# Fitting a nanobody to the UPF0250 protein CMP96_02780

Burying a hydrophobic surface is favorable, but burying a charge without a partner is costly. This site on CMP96_02780, a UPF0250 protein from Gammaproteobacteria, posed both problems together, since its helices and strands placed aliphatic and aromatic side chains among charged ones.

Target sequence: MQQPPTIEFPCEYPIKVIGIASTEFRQSVVRILKSFDERLSDQAIAVQPSAKGNYESIKVTLTATSESMLVKLFAELKTLPDLKMVL

Starting nanobody (VHH): QVQLVESGGGLVQPGGSLRLSCAASGSISSNTARGWYRQAPGKQRELVAHILNEDLPEYADSVKGRFTISRDNAKNTVYLQMNSLKPEDTAVYYCNEVDALAAPYLRYRGGGGASWGQGTQVTVSS

Here is the predicted structure of the unmutated complex.
Amino acid sequence: MQQPPTIEFPCEYPIKVIGIASTEFRQSVVRILKSFDERLSDQAIAVQPSAKGNYESIKVTLTATSESMLVKLFAELKTLPDLKMVL
Amino acid sequence: QVQLVESGGGLVQPGGSLRLSCAASGSISSNTARGWYRQAPGKQRELVAHILNEDLPEYADSVKGRFTISRDNAKNTVYLQMNSLKPEDTAVYYCNEVDALAAPYLRYRGGGGASWGQGTQVTVSS
């Protein structure tokens, strides 16, 4: 089994945040994402509901500047009660 | 500790279909995602599909529309239906079980953390 490569910073970091479909969840995720990338526009954020509509995914590509940025971002996302998966 | 066993691989012609199975046994953790990864010779292991539940499958762009992941909770089994197979789909296919809230960036730091099966070979050749 090959080991995965080490991340070199800065890099473009695609992230997909998936949780229970609600306005509150979406707004909370967007708020957190924008706090880590102030240049992130609403146009750059793609939201797609699941097939049955119970969940939605929020996809963006962030500019990741350090490992500590990713650690803090993921820690804040994990505080959201409706979060189900991050890809 | 969960034990994962893949099956259903084989040799198939381009355009053909295969259905992979991944049976889980042993200790079961809550809030886990099941996934399929593949590794071709000389390449890194790559994500193919993940599923948390029946309304939340996710796919790599390279397989969308051709592959379908599903699960049977009564059998603790996850399936990968592979249609319209291409030679570039040739690889060893591994299933895994991972905490759905695990940080995805850890894959890039060389950490695995997931439970993995032993793999099943899929060869697409005329």

Residues were numbered sequentially along each chain, without an antibody numbering scheme. However plausible they seem, all structures and binding outcomes here were computed, not measured. A script chose the mutations, and each mutant was built from and compared with the current lead, the best design up to that point.

## The binder loops and the target's helical face

D55F+R107W, in CDR2 and CDR3 respectively, was about level with the starting design by the score. Two charged side chains became large aromatic ones, but neither design could be placed reliably on the target, so there were no contacts to compare. The starting design remained the current lead.

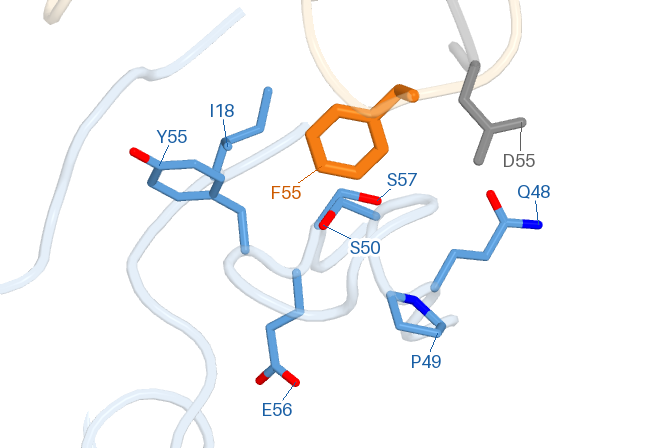
D55F near target Ile18, Ser50 and Tyr55, with the old binder laid onto the new pose (old side chain gray, new one orange, target residues blue). Here and below, any dashes link polar atoms that lie close in one sampled model; the text counts only contacts that most of the models share.

A102Y+Y108I, both in CDR3, had higher predicted affinity and became the current lead. The binder now had a defined pose, in which its Ile108 lay against target Ile7, Leu70 and Phe74, while its Tyr102 made no lasting contact. A branched aliphatic side chain suits such a nonpolar patch, but the two mutations were never separated, so neither could take the credit alone.

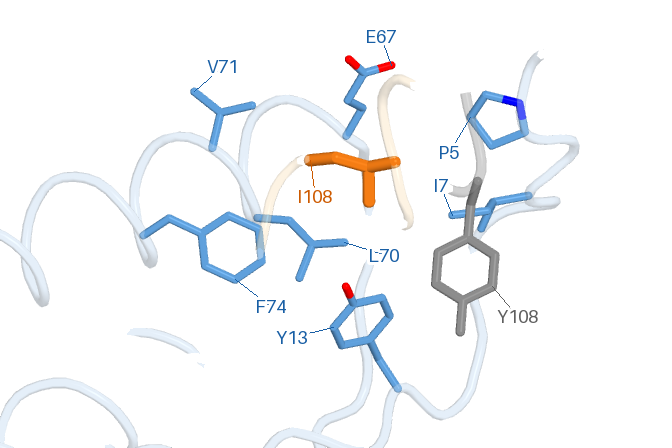
Y108I among target Ile7, Tyr13, Leu70 and Phe74.

L101A, also in CDR3, was predicted to bind far more tightly and was carried forward. Binder Leu101 had rested on target Lys78 and Leu83, whereas alanine only grazed Lys78. Elsewhere, binder Asn31 gained a hydrogen bond to the backbone of target Lys84, and binder His50 gained a hydrogen bond and packing with target Lys16, although binder Leu56 and Tyr105 lost some packing. The smaller side chain may have let the binder settle better against the strands.

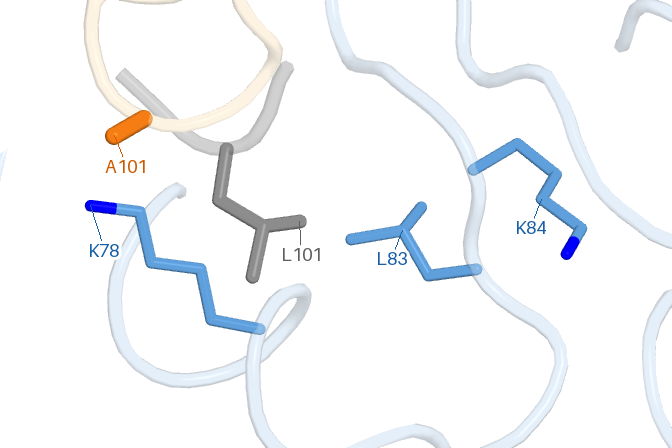
L101A beside target Lys78, Leu83 and Lys84.

R109N lowered predicted affinity. Arg109 in CDR3 had formed a salt bridge with Glu67 on a target helix, and the shorter, neutral asparagine found no steady partner. Binder His50 also lost its hold on target Lys16. New packing between binder Ile108 and target Phe74 apparently could not make up for the lost polar contacts.

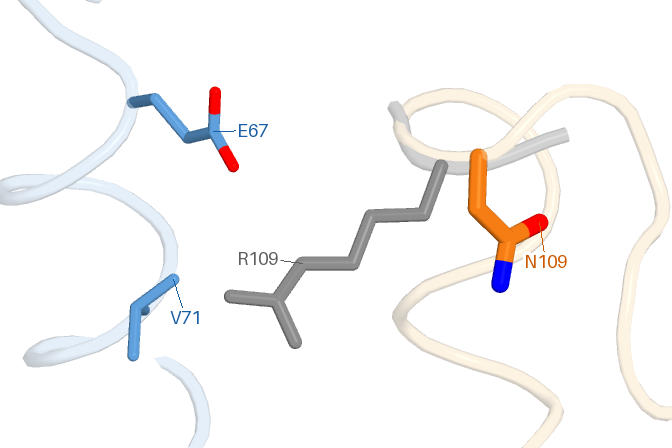
R109N near target Glu67 and Val71.

G111D was far inferior by the score. Gly111 in CDR3 had only brushed target Gln2, and aspartate held no stable contact. Binder His50 and Glu58 lost packing on target Lys16, as did binder Ile108 on target Tyr13. Glycine permits backbone angles that other residues resist, so the substitution may have disturbed the loop's shape.

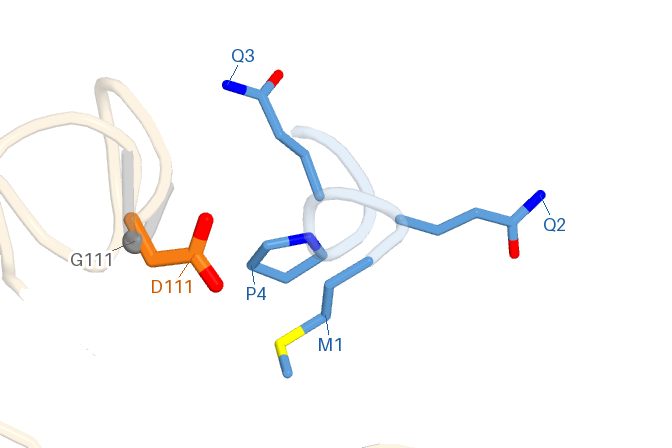
G111D near target Met1, Gln2, Gln3 and Pro4.

With P104V, predicted binding was much weaker. Pro104 in CDR3 had spanned target Phe74 on a helix and Val86 on a strand, and the mutant had no dependable pose. Valine is also nonpolar and similar in size, which suggested that proline's ring shape or its restraint of the backbone mattered.

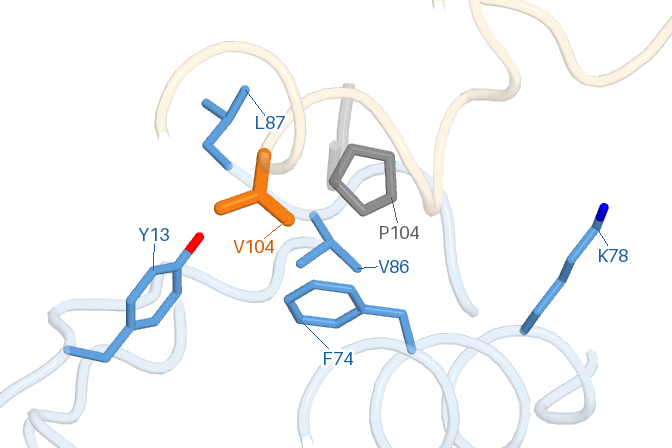
P104V with target Tyr13, Phe74 and Val86.

L52E+I108H sharply reduced predicted affinity. Leu52 in CDR2 had covered target Ile18 and Met85, and Ile108 in CDR3 had nestled among target Ile7, Tyr13, Glu67 and Leu70. The mutant could no longer be positioned with confidence. Charged or polar groups probably suited these largely hydrophobic patches poorly, though each mutation's share of the loss was unknown.

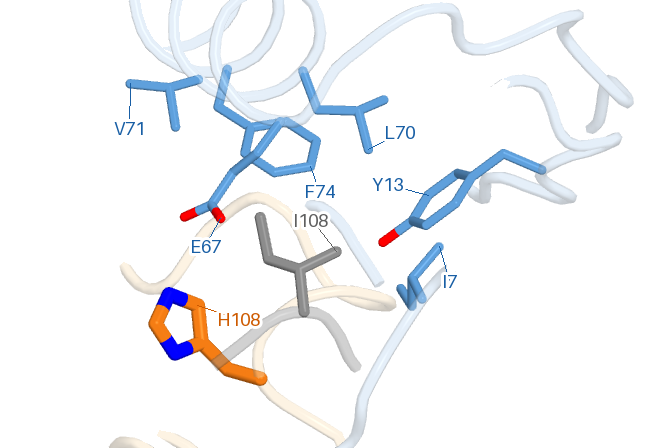
I108H near target Ile7, Tyr13, Glu67 and Leu70, with the mutant laid onto the earlier design's pose.

## Along the target's strands

A103M, in CDR3, was inferior to the current lead by the score. Alanine had touched target Met85, and methionine reached target Leu87 as well. However, binder Asn31 and His50 lost their hydrogen bonds to target Lys84 and Lys16, respectively. The longer side chain seemed to gain local packing at the expense of the fit elsewhere.

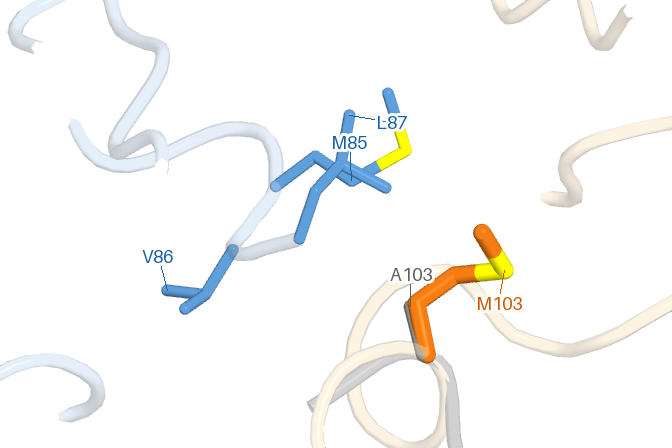
A103M beside target Met85, Val86 and Leu87.

E58D, in CDR2, raised predicted affinity and joined the current lead. Aspartate kept glutamate's salt bridges to target Lys16 and Lys59 and its packing on Lys16, while giving up a hydrogen bond to target Ser57. No new contact explained the gain. One possibility was that the shorter acid sacrificed less flexibility in pairing with the same lysines.

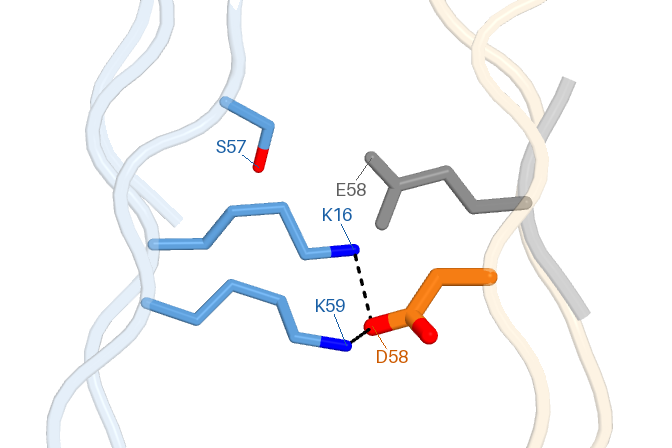
E58D with target Lys16, Ser57 and Lys59.

P104G was predicted to bind far more weakly. Proline's packing against target Phe74 and Val86 gave way to a hydrogen bond between the glycine and Val86 backbones, and the binder moved on the target. Binder Asp55 gained a salt bridge to target Lys52, but binder Asn31 and His50 lost their hydrogen bonds to the strands. Like valine, glycine apparently could not replace the ring.

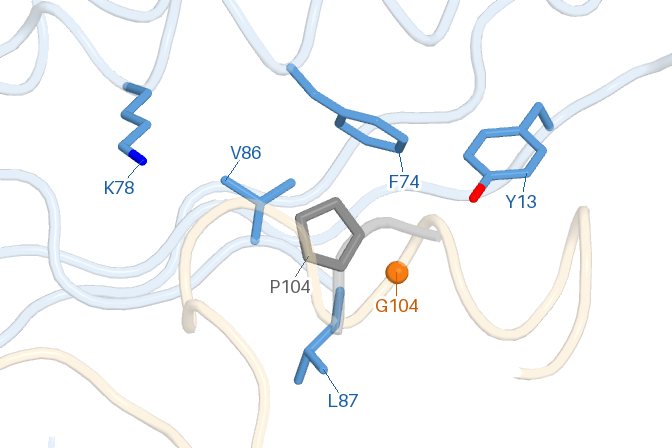
P104G near target Phe74, Lys78 and Val86.

## Loop positions in and around the interface

A114G, late in CDR3, gave much lower predicted affinity. Neither residue contacted the target consistently, so the contacts offered no explanation. Extending an existing run of glycines may have made the loop too flexible.

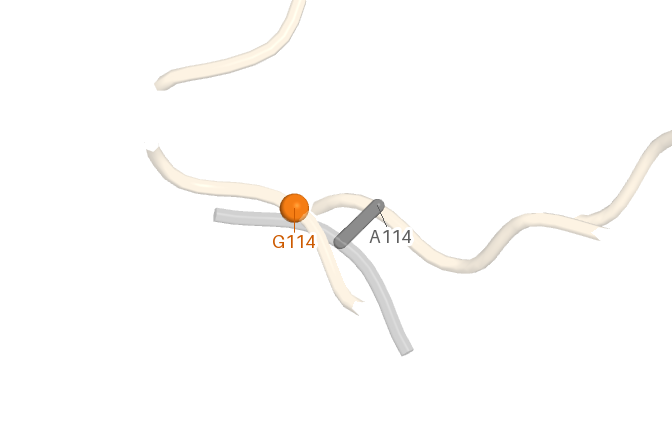
A114G, with no target residue close enough to be drawn.

D55G, in CDR2, was superior by the score and was retained. Neither aspartate nor glycine engaged the target steadily, but the neighboring binder Glu54 gained a salt bridge and packing with target Lys84. Binder Asn31 also came to lie against that lysine, while binder Ile108 lost packing on target Glu67. Glycine may have eased the CDR2 turn and helped Glu54 reach its partner.

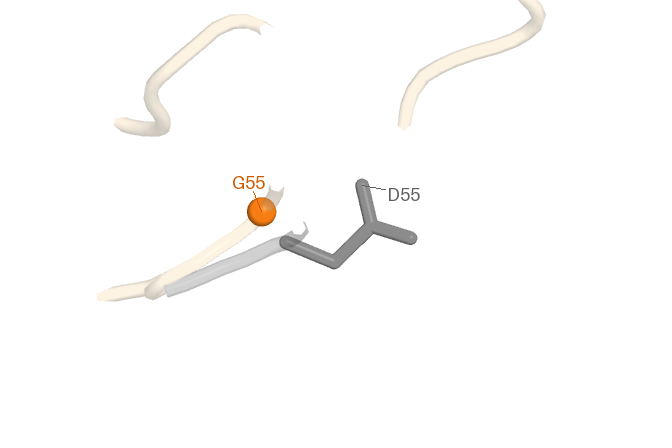
D55G, with no target residue near enough to show.

The CDR3 pair P104G+G111D was predicted to bind more weakly. Binder Gly104 made backbone hydrogen bonds to target Tyr13 and Val86 in place of proline's packing, and binder Asp111 only skimmed target Gln3. The pose shifted, adding a salt bridge between binder Asp99 and target Lys78 but costing binder Asn31 its packing and backbone hydrogen bond at target Lys84. The movement recalled that of P104G alone.

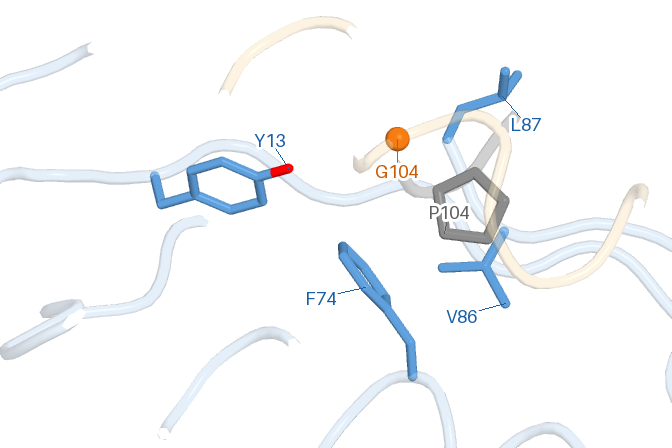
P104G in the double mutant, with target Tyr13, Phe74, Val86 and Leu87.

For E54D+L106P, predicted affinity was far lower. Glu54 in CDR2 had leaned on target Tyr55 and Lys84 and paired with the lysine's charge, whereas Leu106 in CDR3 had no regular partner. No reliable pose emerged. A shorter acid, a new backbone constraint or both could have been responsible.

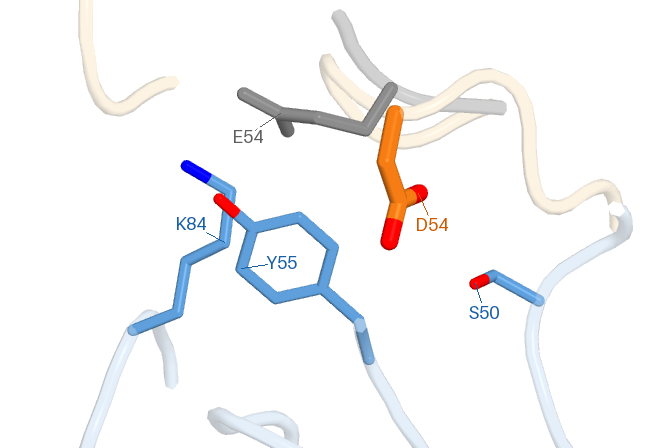
E54D near target Ser50, Tyr55 and Lys84, with the double mutant laid onto the earlier design's pose.

E54D alone was inferior by the score. Aspartate stayed against target Tyr55 but lost both packing and the salt bridge with target Lys84, probably because it was one methylene too short. This milder loss suggested that L106P, by itself or in combination, had added to the double mutant's decline. The same shortening had helped at binder position 58, so the preferred length of an acid depended on its setting.

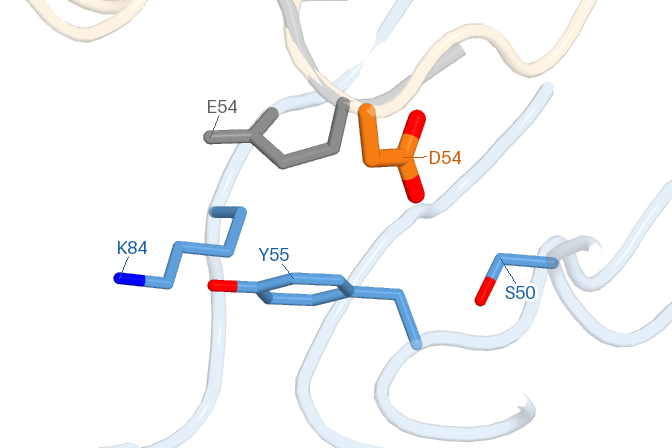
E54D with target Ser50, Tyr55 and Lys84.

G111D, tried alone on the updated lead, was predicted to bind much more weakly. Neither residue had a persistent target contact. Binder Asn31 lost packing on target Lys84 and binder Leu56 gained it on target Tyr55, changes that hardly accounted for so large a drop. An effect on CDR3 conformation remained a reasonable guess.

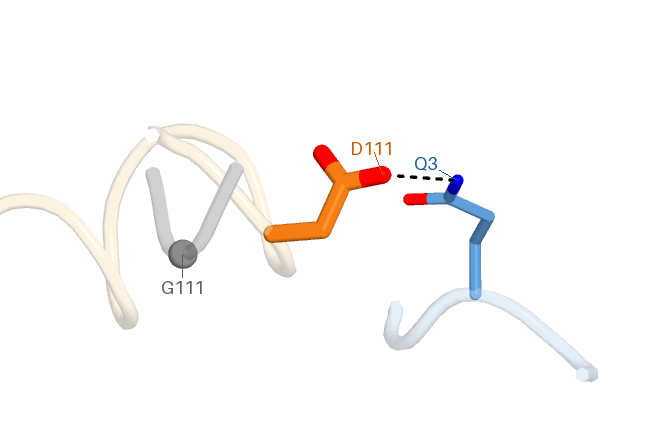
G111D near target Gln3, with the old binder laid onto the new pose.

P104G, tried alone on that same lead, was far inferior by the score. Backbone hydrogen bonds to target Tyr13 and Val86 again replaced the ring's packing, and the binder shifted, losing contacts from its Asn31 to target Lys84 and from its Ala33 to target Leu87. P104G and G111D each fared worse alone than together, so their predicted effects were not additive.

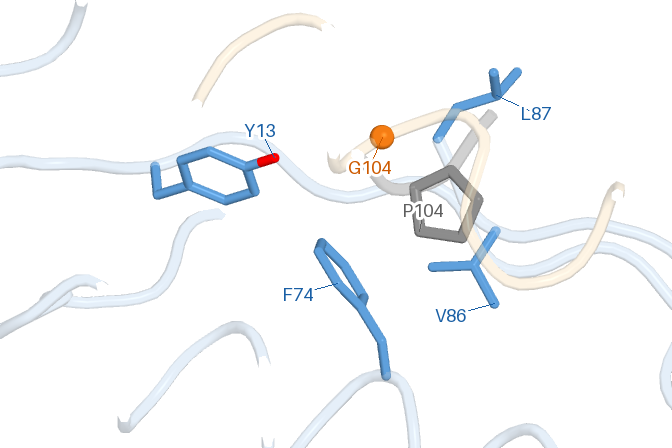
P104G among target Tyr13, Phe74, Val86 and Leu87.

V98Q, at the base of CDR3, lowered predicted affinity greatly. Valine had made only glancing contact with target Met85, yet the mutant lacked any well-defined pose. That contact alone did not explain the result, and the compact, nonpolar valine may instead have supported the loop.

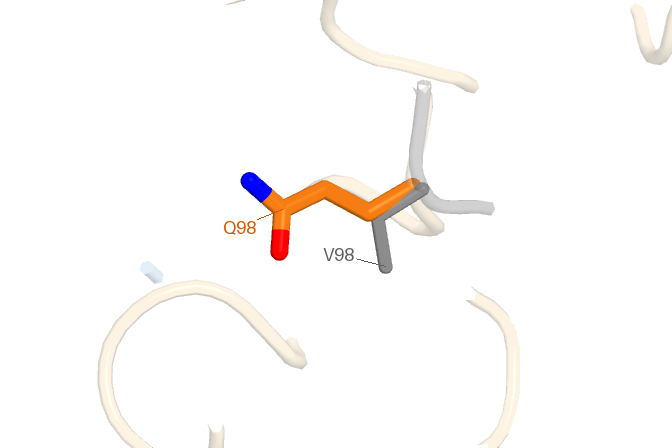
V98Q, with the mutant laid onto the earlier design's pose and no target residue close enough to be drawn.

## The interface as a whole

The best design was the lead established by D55G. It carried D55G+E58D+L101A+A102Y+Y108I, had a confidently modelled interface and was predicted to bind far more tightly than the starting nanobody.

Final sequence: QVQLVESGGGLVQPGGSLRLSCAASGSISSNTARGWYRQAPGKQRELVAHILNEGLPDYADSVKGRFTISRDNAKNTVYLQMNSLKPEDTAVYYCNEVDAAYAPYLRIRGGGGASWGQGTQVTVSS

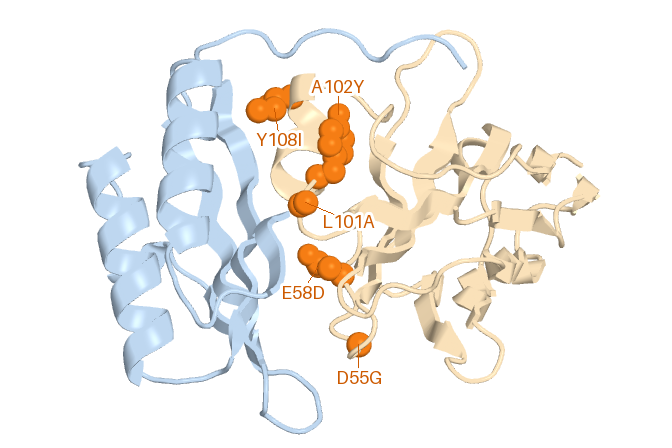
The whole final complex, with the target pale blue, the binder pale orange and the side chains that differ from the start as orange spheres.

Toward the target's helices, the predictions favored a largely nonpolar CDR3 surface: proline at 104 against target Phe74 and Val86, Tyr105 against target Phe74, and an aliphatic Ile108 against target Tyr13 and Leu70. Binder Arg109 supplied a positive charge for target Glu67, and binder Arg107 hydrogen-bonded to the target backbone at Pro14 and Leu87.

On the strands, they favored hydrophobic cover for target Ile18 and Met85 from binder Leu52, with alanines also around Met85, and polar partners for the lysines. A short acid at binder position 58 suited target Lys16 and Lys59, and a longer one at 54 suited target Lys84. Hydrogen bonds from binder His50 and Asn31 accompanied these charge pairs.

The predictions also preferred small residues in the binder's loops, with alanine at 101 and 103 and glycine at 55 and 111, although alanine was better than glycine at 114. They argued against replacing binder Pro104, removing the charge at 109, shortening the acid at 54, or introducing polar side chains at 98 or at 52 and 108 together. Extra local packing was not favored when it came at the cost of the hydrogen bonds to target Lys16 and Lys84.